Scientist: The target is a putative oligomerization/nucleic acid binding protein from Amnibacterium.

Target sequence: MVSVQRHLAVLRSALQPGETERLWIRAERSERSHAGALLLTDRRLLFSGLGFVSQSQEAWPLTIVSGVRVTPAGLELQVLGAPEAFIGKPKDLERFAALLPTTAATDASVADELERLVRLRDSGALSPAEFEGAKRRLLE

Starting minibinder: MSLSEQVRRLVRLGEELIAEIEREGSLSPEVEAEVTAVLYAAIESYLDNRDNPEAKRALRRIYRELRRLLRKYRAERAAAA

This is the structural model for those sequences.
Amino acid sequence: MVSVQRHLAVLRSALQPGETERLWIRAERSERSHAGALLLTDRRLLFSGLGFVSQSQEAWPLTIVSGVRVTPAGLELQVLGAPEAFIGKPKDLERFAALLPTTAATDASVADELERLVRLRDSGALSPAEFEGAKRRLLE
Amino acid sequence: MSLSEQVRRLVRLGEELIAEIEREGSLSPEVEAEVTAVLYAAIESYLDNRDNPEAKRALRRIYRELRRLLRKYRAERAAAA
């Protein structure tokens, strides 16, 4: 079993020149996984943990991370519209999430939501009036 | 505006992997490694094509689908073990 400190060391060794660490927390995937390290930098969201068959390592540029929120089930977010979830201590997740929306979340999230609204309008699932209302709320 | 040959190749590879996983109903270690490589390449290609909405849409689509399938079959494999 790889300790959380070992996972953190792996992530720190993978930092790019000039990349600065902002915060890390102990976290695990929302499955029956071992605890890993979730690390936020000025540019990326990084994770290292033990998976079932393969390594569970992620490196996501913050510009593609969106939809960040904390629920009773954990930290939820999206990467290019794909859902991701992490479990950890509530205080740690809240600290982590507070830094994410401040630094990077908006471009991918707004773009994804606009594309979804356009597809719904074009398919007929939204009326033009519903589309404009939803677009207005999104862009507030 | 059109997709570059590199983007088209990557999207096609992603689509072929999606079809293979769905047809087989399983995720072999070999296919999982290919999926992981395509996911990484899709992120890089997405960032390289910030100015091309068509490329971004196509890359995002295969990323989301491959990520969904990867999550599904890893969970099934863990439950079966």

All structures and binding outcomes here are computed, and none has been measured.

Take p.Leu47Phe+p.Arg67Tyr. Binder Leu47 rests on target Pro61, while Arg67 forms salt bridges with target Glu58 and Glu84. Where does this design land relative to the start?

Colleague: Far below it, with no reliable pose predicted. Losing the salt bridges may be responsible, but the two mutations can't be separated.

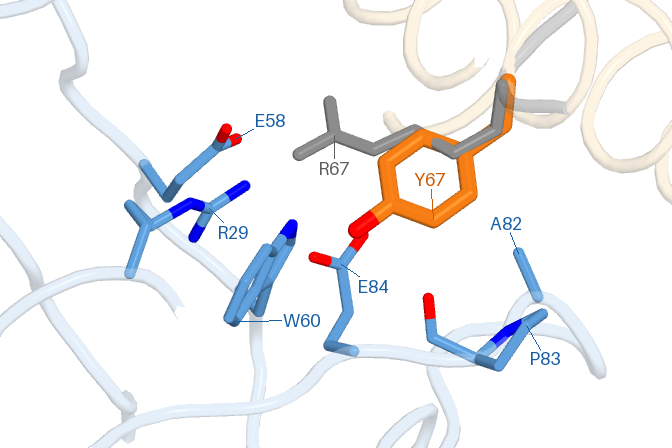
p.Arg67Tyr overlaid on the earlier pose near target Glu58 and Glu84, with the old side chain gray, the new orange and target residues blue. The close-ups each come from a single predicted structure, whose polar contacts are dashed; the text goes by what most predictions agree on, which may be fewer bonds.

Scientist: In p.Arg64Glu+p.Ala78Leu, binder Arg64 starts against target Leu80, Gly81 and Ala82, and Ala78 has a backbone hydrogen bond with target Arg32. Is this bad news for binding?

Colleague: The predicted news is neutral. The pose shifts, leaving Glu64 on target Gly81 and Leu78 on target Ser33. Binder Arg67 trades target Glu58 for Glu31, so gains may offset losses.

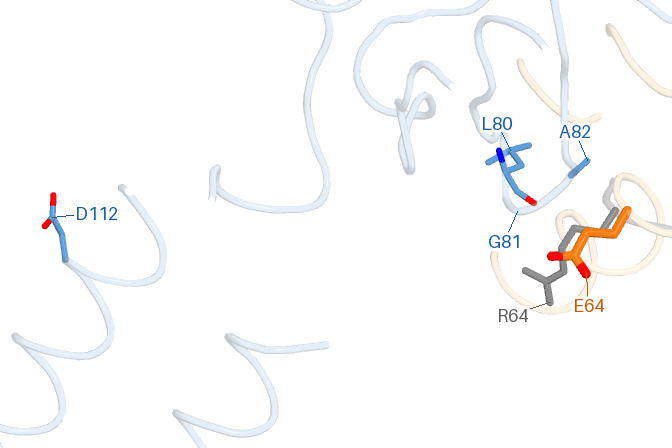
p.Arg64Glu beside target Leu80, Gly81 and Ala82.

Scientist: Binder Arg60 touches target Leu80 and pairs with Asp112 and Glu115. What does p.Arg60Val+p.Ala78Leu do to the interaction?

Colleague: It is predicted to hold. Val60 still meets target Leu80, and Leu78 lies against target Arg32 and Phe52. Those salt bridges look dispensable, unless the leucine compensates.

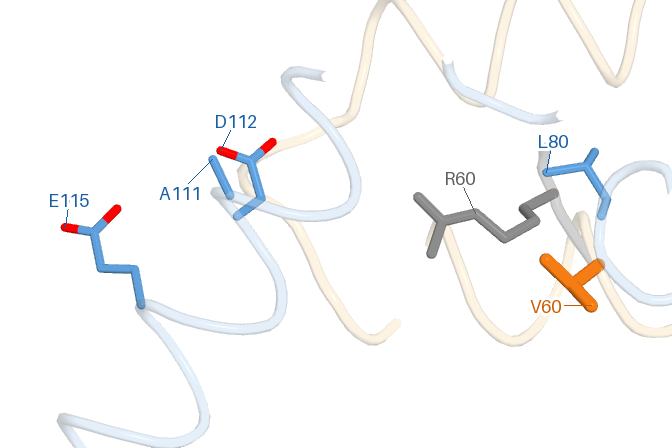
p.Arg60Val with target Leu80, Asp112 and Glu115.

Scientist: Any binding penalty from p.Arg67Asn alone, at the residue bridging target Glu58 and Glu84?

Colleague: Yes, a large predicted one. The pose moves, and Asn67 keeps only the contact with target Ala82. A short, neutral amide presumably cannot replace a long cation between two carboxylates.

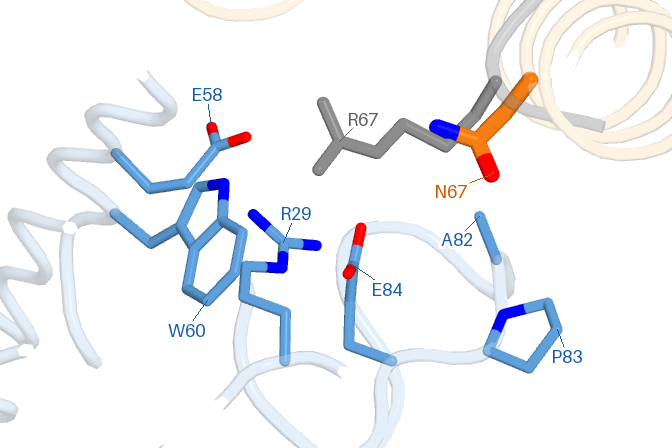
p.Arg67Asn near target Glu58, Ala82 and Glu84.

Scientist: Is p.Arg60Tyr, replacing the arginine against target Leu80, Asp112 and Glu115, bad news?

Colleague: Very bad news in the prediction, which finds no dependable pose. Since the valine design tolerates losing the charge, the bulky ring is the likelier problem.

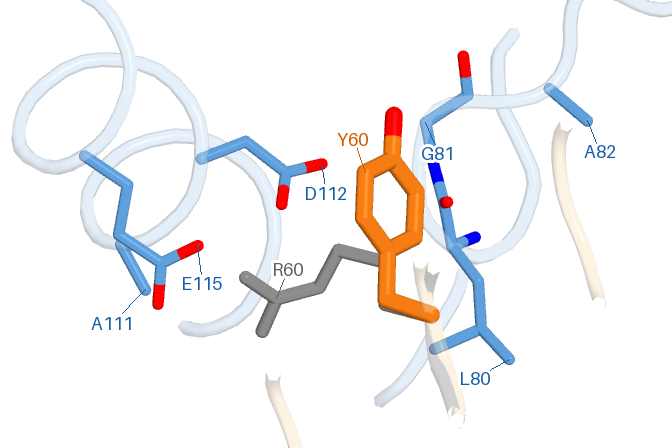
p.Arg60Tyr overlaid on the earlier pose near target Leu80, Asp112 and Glu115.

Scientist: Would you estimate that p.Arg64Gln, at the position lying along target Leu80, Gly81 and Ala82, strengthens, weakens or preserves binding?

Colleague: Strengthens, by this estimate, and it becomes the running best. Gln64 stays against target Gly81 and Ala82 and adds a hydrogen bond to the backbone of Leu80. Its amide seems well matched to this exposed loop.

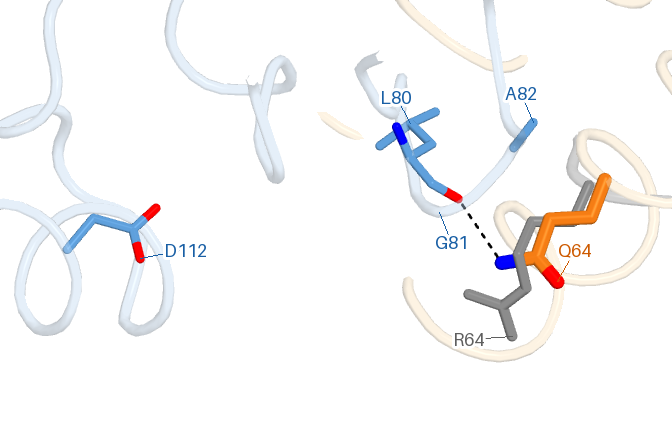
p.Arg64Gln with target Leu80, Gly81 and Ala82.

Scientist: Where does p.Arg67Phe+p.Arg77Val land relative to the running best? Binder Arg67 holds its two glutamates, and Arg77 leans on target Val53.

Colleague: Far below it, with no convincing pose predicted. That fits a need for positive charge at 67, although Val77 may contribute.

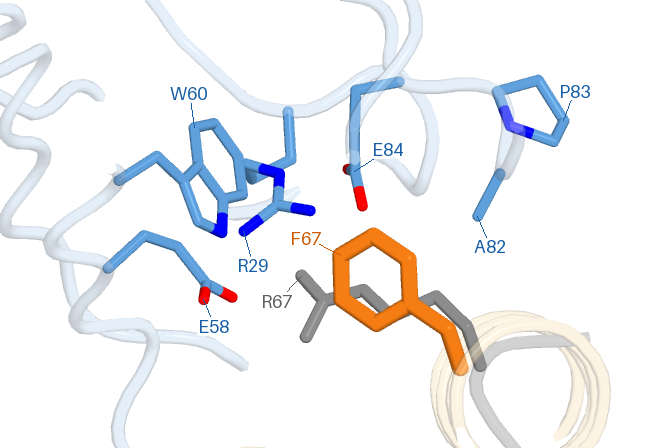
p.Arg67Phe overlaid on the earlier pose near target Glu58 and Glu84.

Scientist: In the running best, binder Arg60 contacts only target Leu80, and Ala78 has no stable partner. Does binding suffer with p.Arg60Glu+p.Ala78Glu?

Colleague: No, predicted binding rises, and both mutations carry forward. Glu60 just grazes target Leu80. Glu78 nestles against target Ser33, Gly51 and Phe52, hydrogen bonding to the backbone of Phe52, Val53 and Ser54 and to the Ser54 side chain. Backbone NH groups suit a carboxylate, so Glu78 probably drives the gain, though it isn't tested alone.

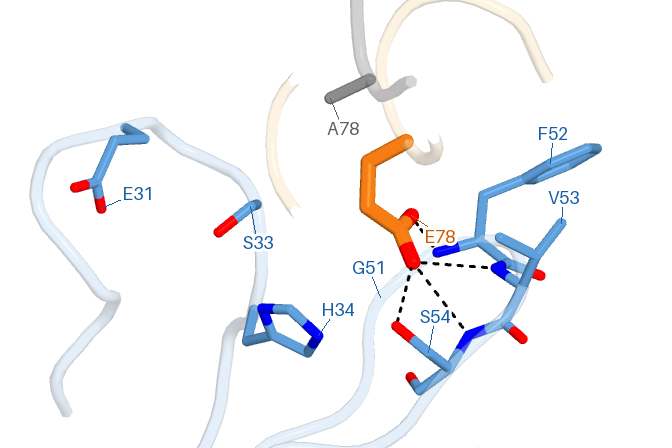
p.Ala78Glu with target Ser33, Gly51, Phe52, Val53 and Ser54.

Scientist: Binder Ile43 sits on target Pro61 and Ile64, and Ala81 on target Phe52 and Val53. Say what p.Ile43Trp+p.Ala81Met does to the interaction.

Colleague: It loosens it greatly in the model. Trp43 keeps the same partners, but Met81 finds no lasting contact and binder Glu78 loses its three backbone hydrogen bonds. Either larger side chain could be unseating it.

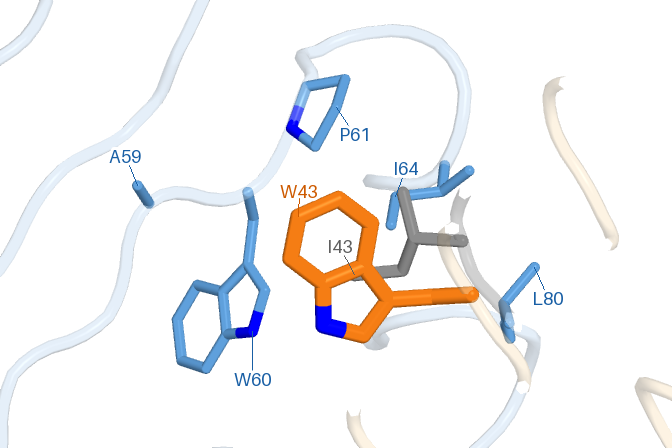
p.Ile43Trp beside target Pro61 and Ile64.

Scientist: Any penalty from p.Leu47Asp+p.Arg74Lys? Binder Leu47 now only brushes target Pro61, Thr63 and Ile64, and Arg74 skims target Gln55.

Colleague: Yes, a heavy predicted penalty. Asp47 hardly reaches target Thr63, Lys74 lies on target Arg32, and binder Glu78 again loses its backbone bonds. A charge beside a hydrophobic patch may be costly, but neither mutation is isolated.

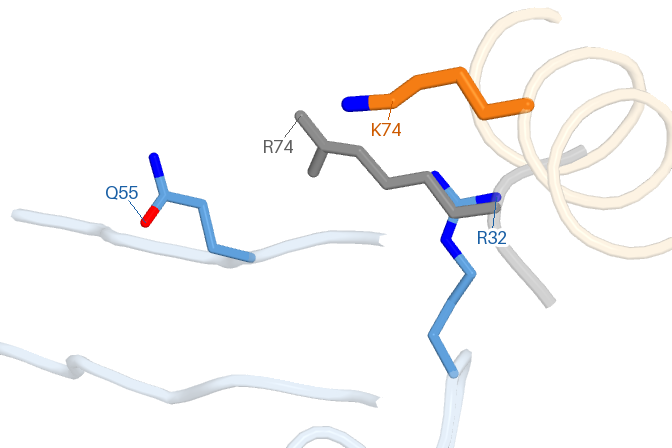
p.Arg74Lys with target Arg32 and Gln55.

Scientist: Binder Leu13 makes no consistent target contact, and Tyr40 only grazes target Gln57. Is p.Leu13Glu+p.Tyr40Arg bad news?

Colleague: It's good news for predicted binding, so both join the running best. Neither new residue holds a contact with the target, which leaves the gain unexplained.

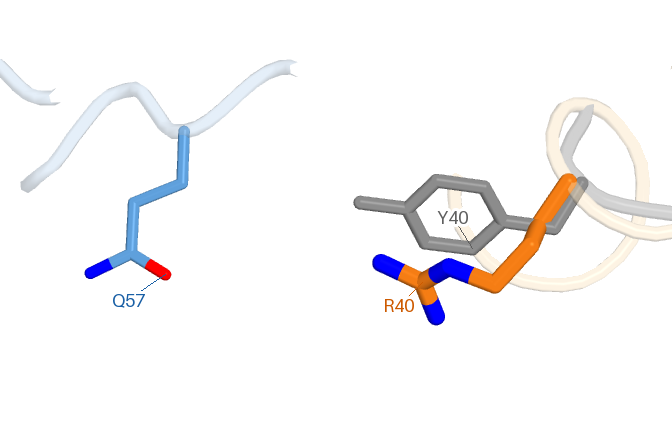
p.Tyr40Arg near target Gln57.

Scientist: What is your estimate for p.Arg67Asp+p.Glu78Gln? It changes both the binder's partner for target Glu58 and Glu84 and its grip on the target's Phe52 to Ser54 loop.

Colleague: It weakens binding sharply, by this estimate. The pose shifts, Asp67 sits near the like-charged target Glu84, and Gln78 disengages. Binder Tyr63 also loses its hydrogen bond to target Trp60. Both charge changes plausibly hurt, in unknown proportions.

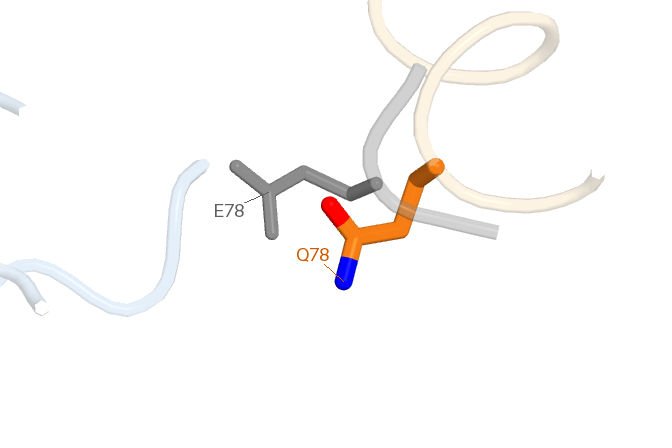
p.Glu78Gln with the old binder overlaid on the new pose and no target residue near enough to draw.

Scientist: Binder Arg74 lightly touches target Gln55, Ser56 and Glu58, and Arg77 rests on target Val53. Where does p.Arg74Ser+p.Arg77Ile land?

Colleague: On par in the prediction, so the running best stays. In a shifted pose, Ser74 hydrogen bonds to target Glu31 and Arg32, and Ile77 brushes that arginine. Binder Arg67 swaps target Glu58 for Glu31, and Tyr63 loses its bond to target Trp60. The exchanges apparently balance.

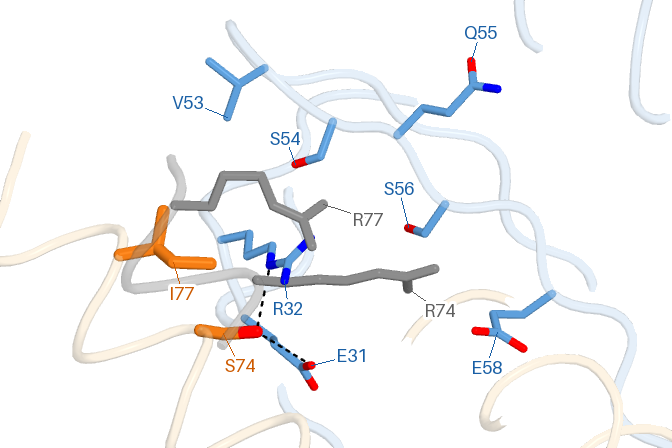
p.Arg74Ser+p.Arg77Ile with target Glu31, Arg32, Val53 and Gln55.

Scientist: Is p.Gln64Phe+p.Arg67Gln bad for binding? Binder Gln64 bonds to the target's Leu80 backbone, and Arg67 has its two salt bridges.

Colleague: Yes, predicted binding suffers. Phe64 lies on target Ala82 and Pro83 without the hydrogen bond, and Gln67 only skims target Arg29, Glu58 and Glu84. Either lost polar interaction could account for it.

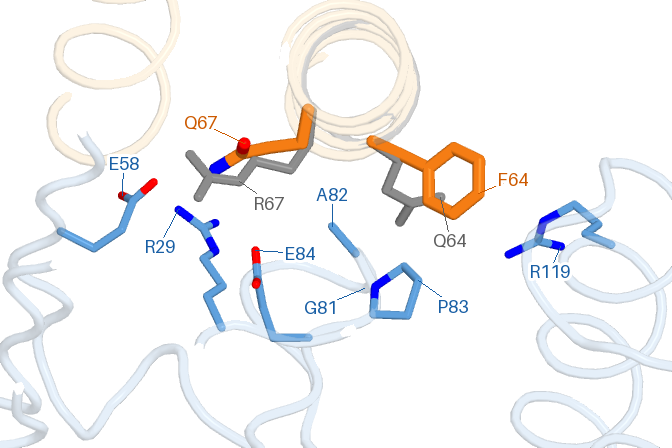
p.Gln64Phe+p.Arg67Gln with the old binder overlaid on the new pose, near target Glu58, Ala82, Pro83 and Glu84.

Scientist: Binder Glu16, in the first helix, has no regular target partner. What does p.Glu16Asp do?

Colleague: Nothing notable; the modelled interaction holds, and the mutation isn't kept. Asp16 also stays off the target, and losing the contact between binder Ala75 and target Glu31 seems to cost little.

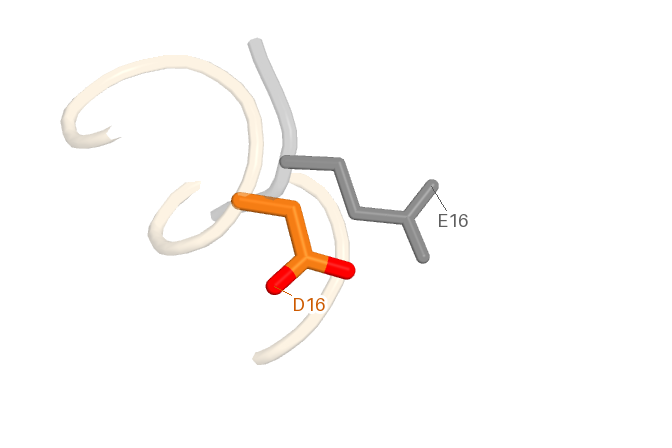
p.Glu16Asp, with no target residue near enough to draw.

Scientist: Any penalty from p.Gln64Leu alone, at the residue bonded to the target's Leu80 backbone?

Colleague: Yes, a large one is predicted. Leu64 touches only target Ala82 and cannot form that bond. Arginine lacks the bond too and the glutamate design holds up, so a hydrophobic side chain beside polar backbone may be an added cost.

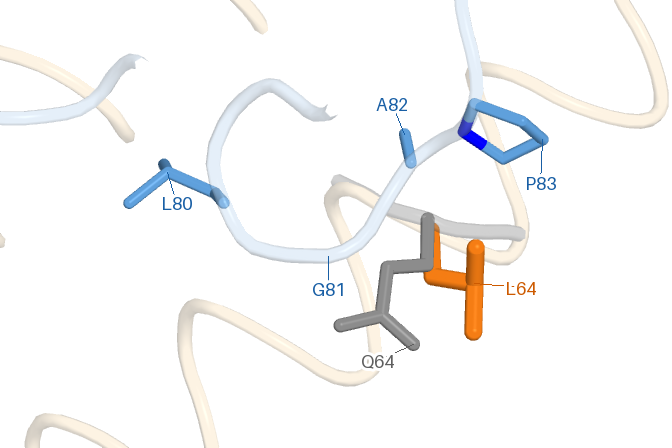
p.Gln64Leu beside target Leu80, Gly81 and Ala82.

Scientist: Binder Gln6 has no persistent contact with the target. Is p.Gln6Glu bad news?

Colleague: Neither good nor bad for predicted binding, and it isn't kept. Binder Ala75 slips off target Glu31, but Glu6 remains clear of the target, probably why its charge matters little.

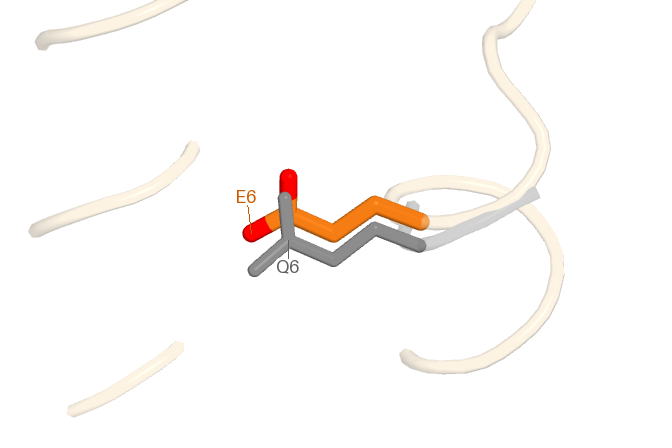
p.Gln6Glu, with no target residue close enough to show.

Scientist: Which design is best overall?

Colleague: The one carrying p.Leu13Glu+p.Tyr40Arg+p.Arg60Glu+p.Arg64Gln+p.Ala78Glu. It is predicted to bind far better than the start, with a confidently modelled interface.

Final sequence: MSLSEQVRRLVREGEELIAEIEREGSLSPEVEAEVTAVLRAAIESYLDNRDNPEAKRALERIYQELRRLLRKYRAEREAAA

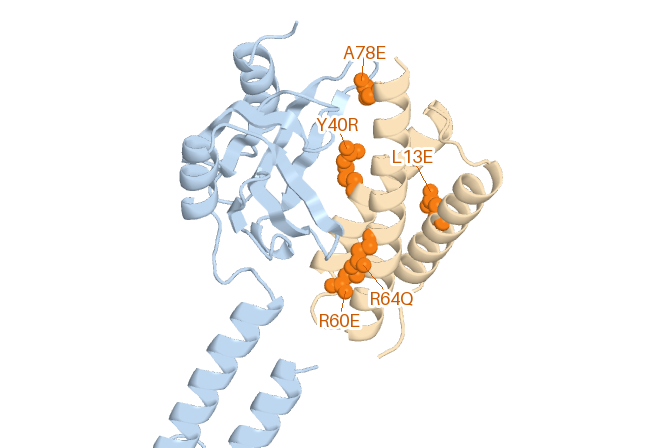
The final complex, with the target pale blue, the binder pale orange and side chains that differ from the start as orange spheres.

Scientist: So what does this target want from a binder?

Colleague: The predictions favor three polar anchors on the binder's third helix: arginine at 67 for target Glu58 and Glu84, glutamine at 64 for the target's Leu80 backbone, and glutamate at 78 for its Phe52 to Ser54 loop. The first two have support from single mutations, the third only from paired ones.

Around them, binder Ile43, Tyr46 and Leu47 cover the hydrophobic patch of target Pro61, Ile64 and Leu80. Binder Tyr63 lies on target Val79, Leu80 and Ala82 and bonds to Trp60, Arg71 pairs with target Glu31, and the small Ala81 fits against target Phe52 and Val53. Binder positions 6, 16, 74 and 77 look more forgiving.

The predictions argue against replacing Arg67, a hydrophobic residue at 64 or tyrosine at 60. Less certainly, since these mutations come in pairs, they disfavor extra bulk at 43 or 81, aspartate or phenylalanine at 47, and removing the charge from Glu78.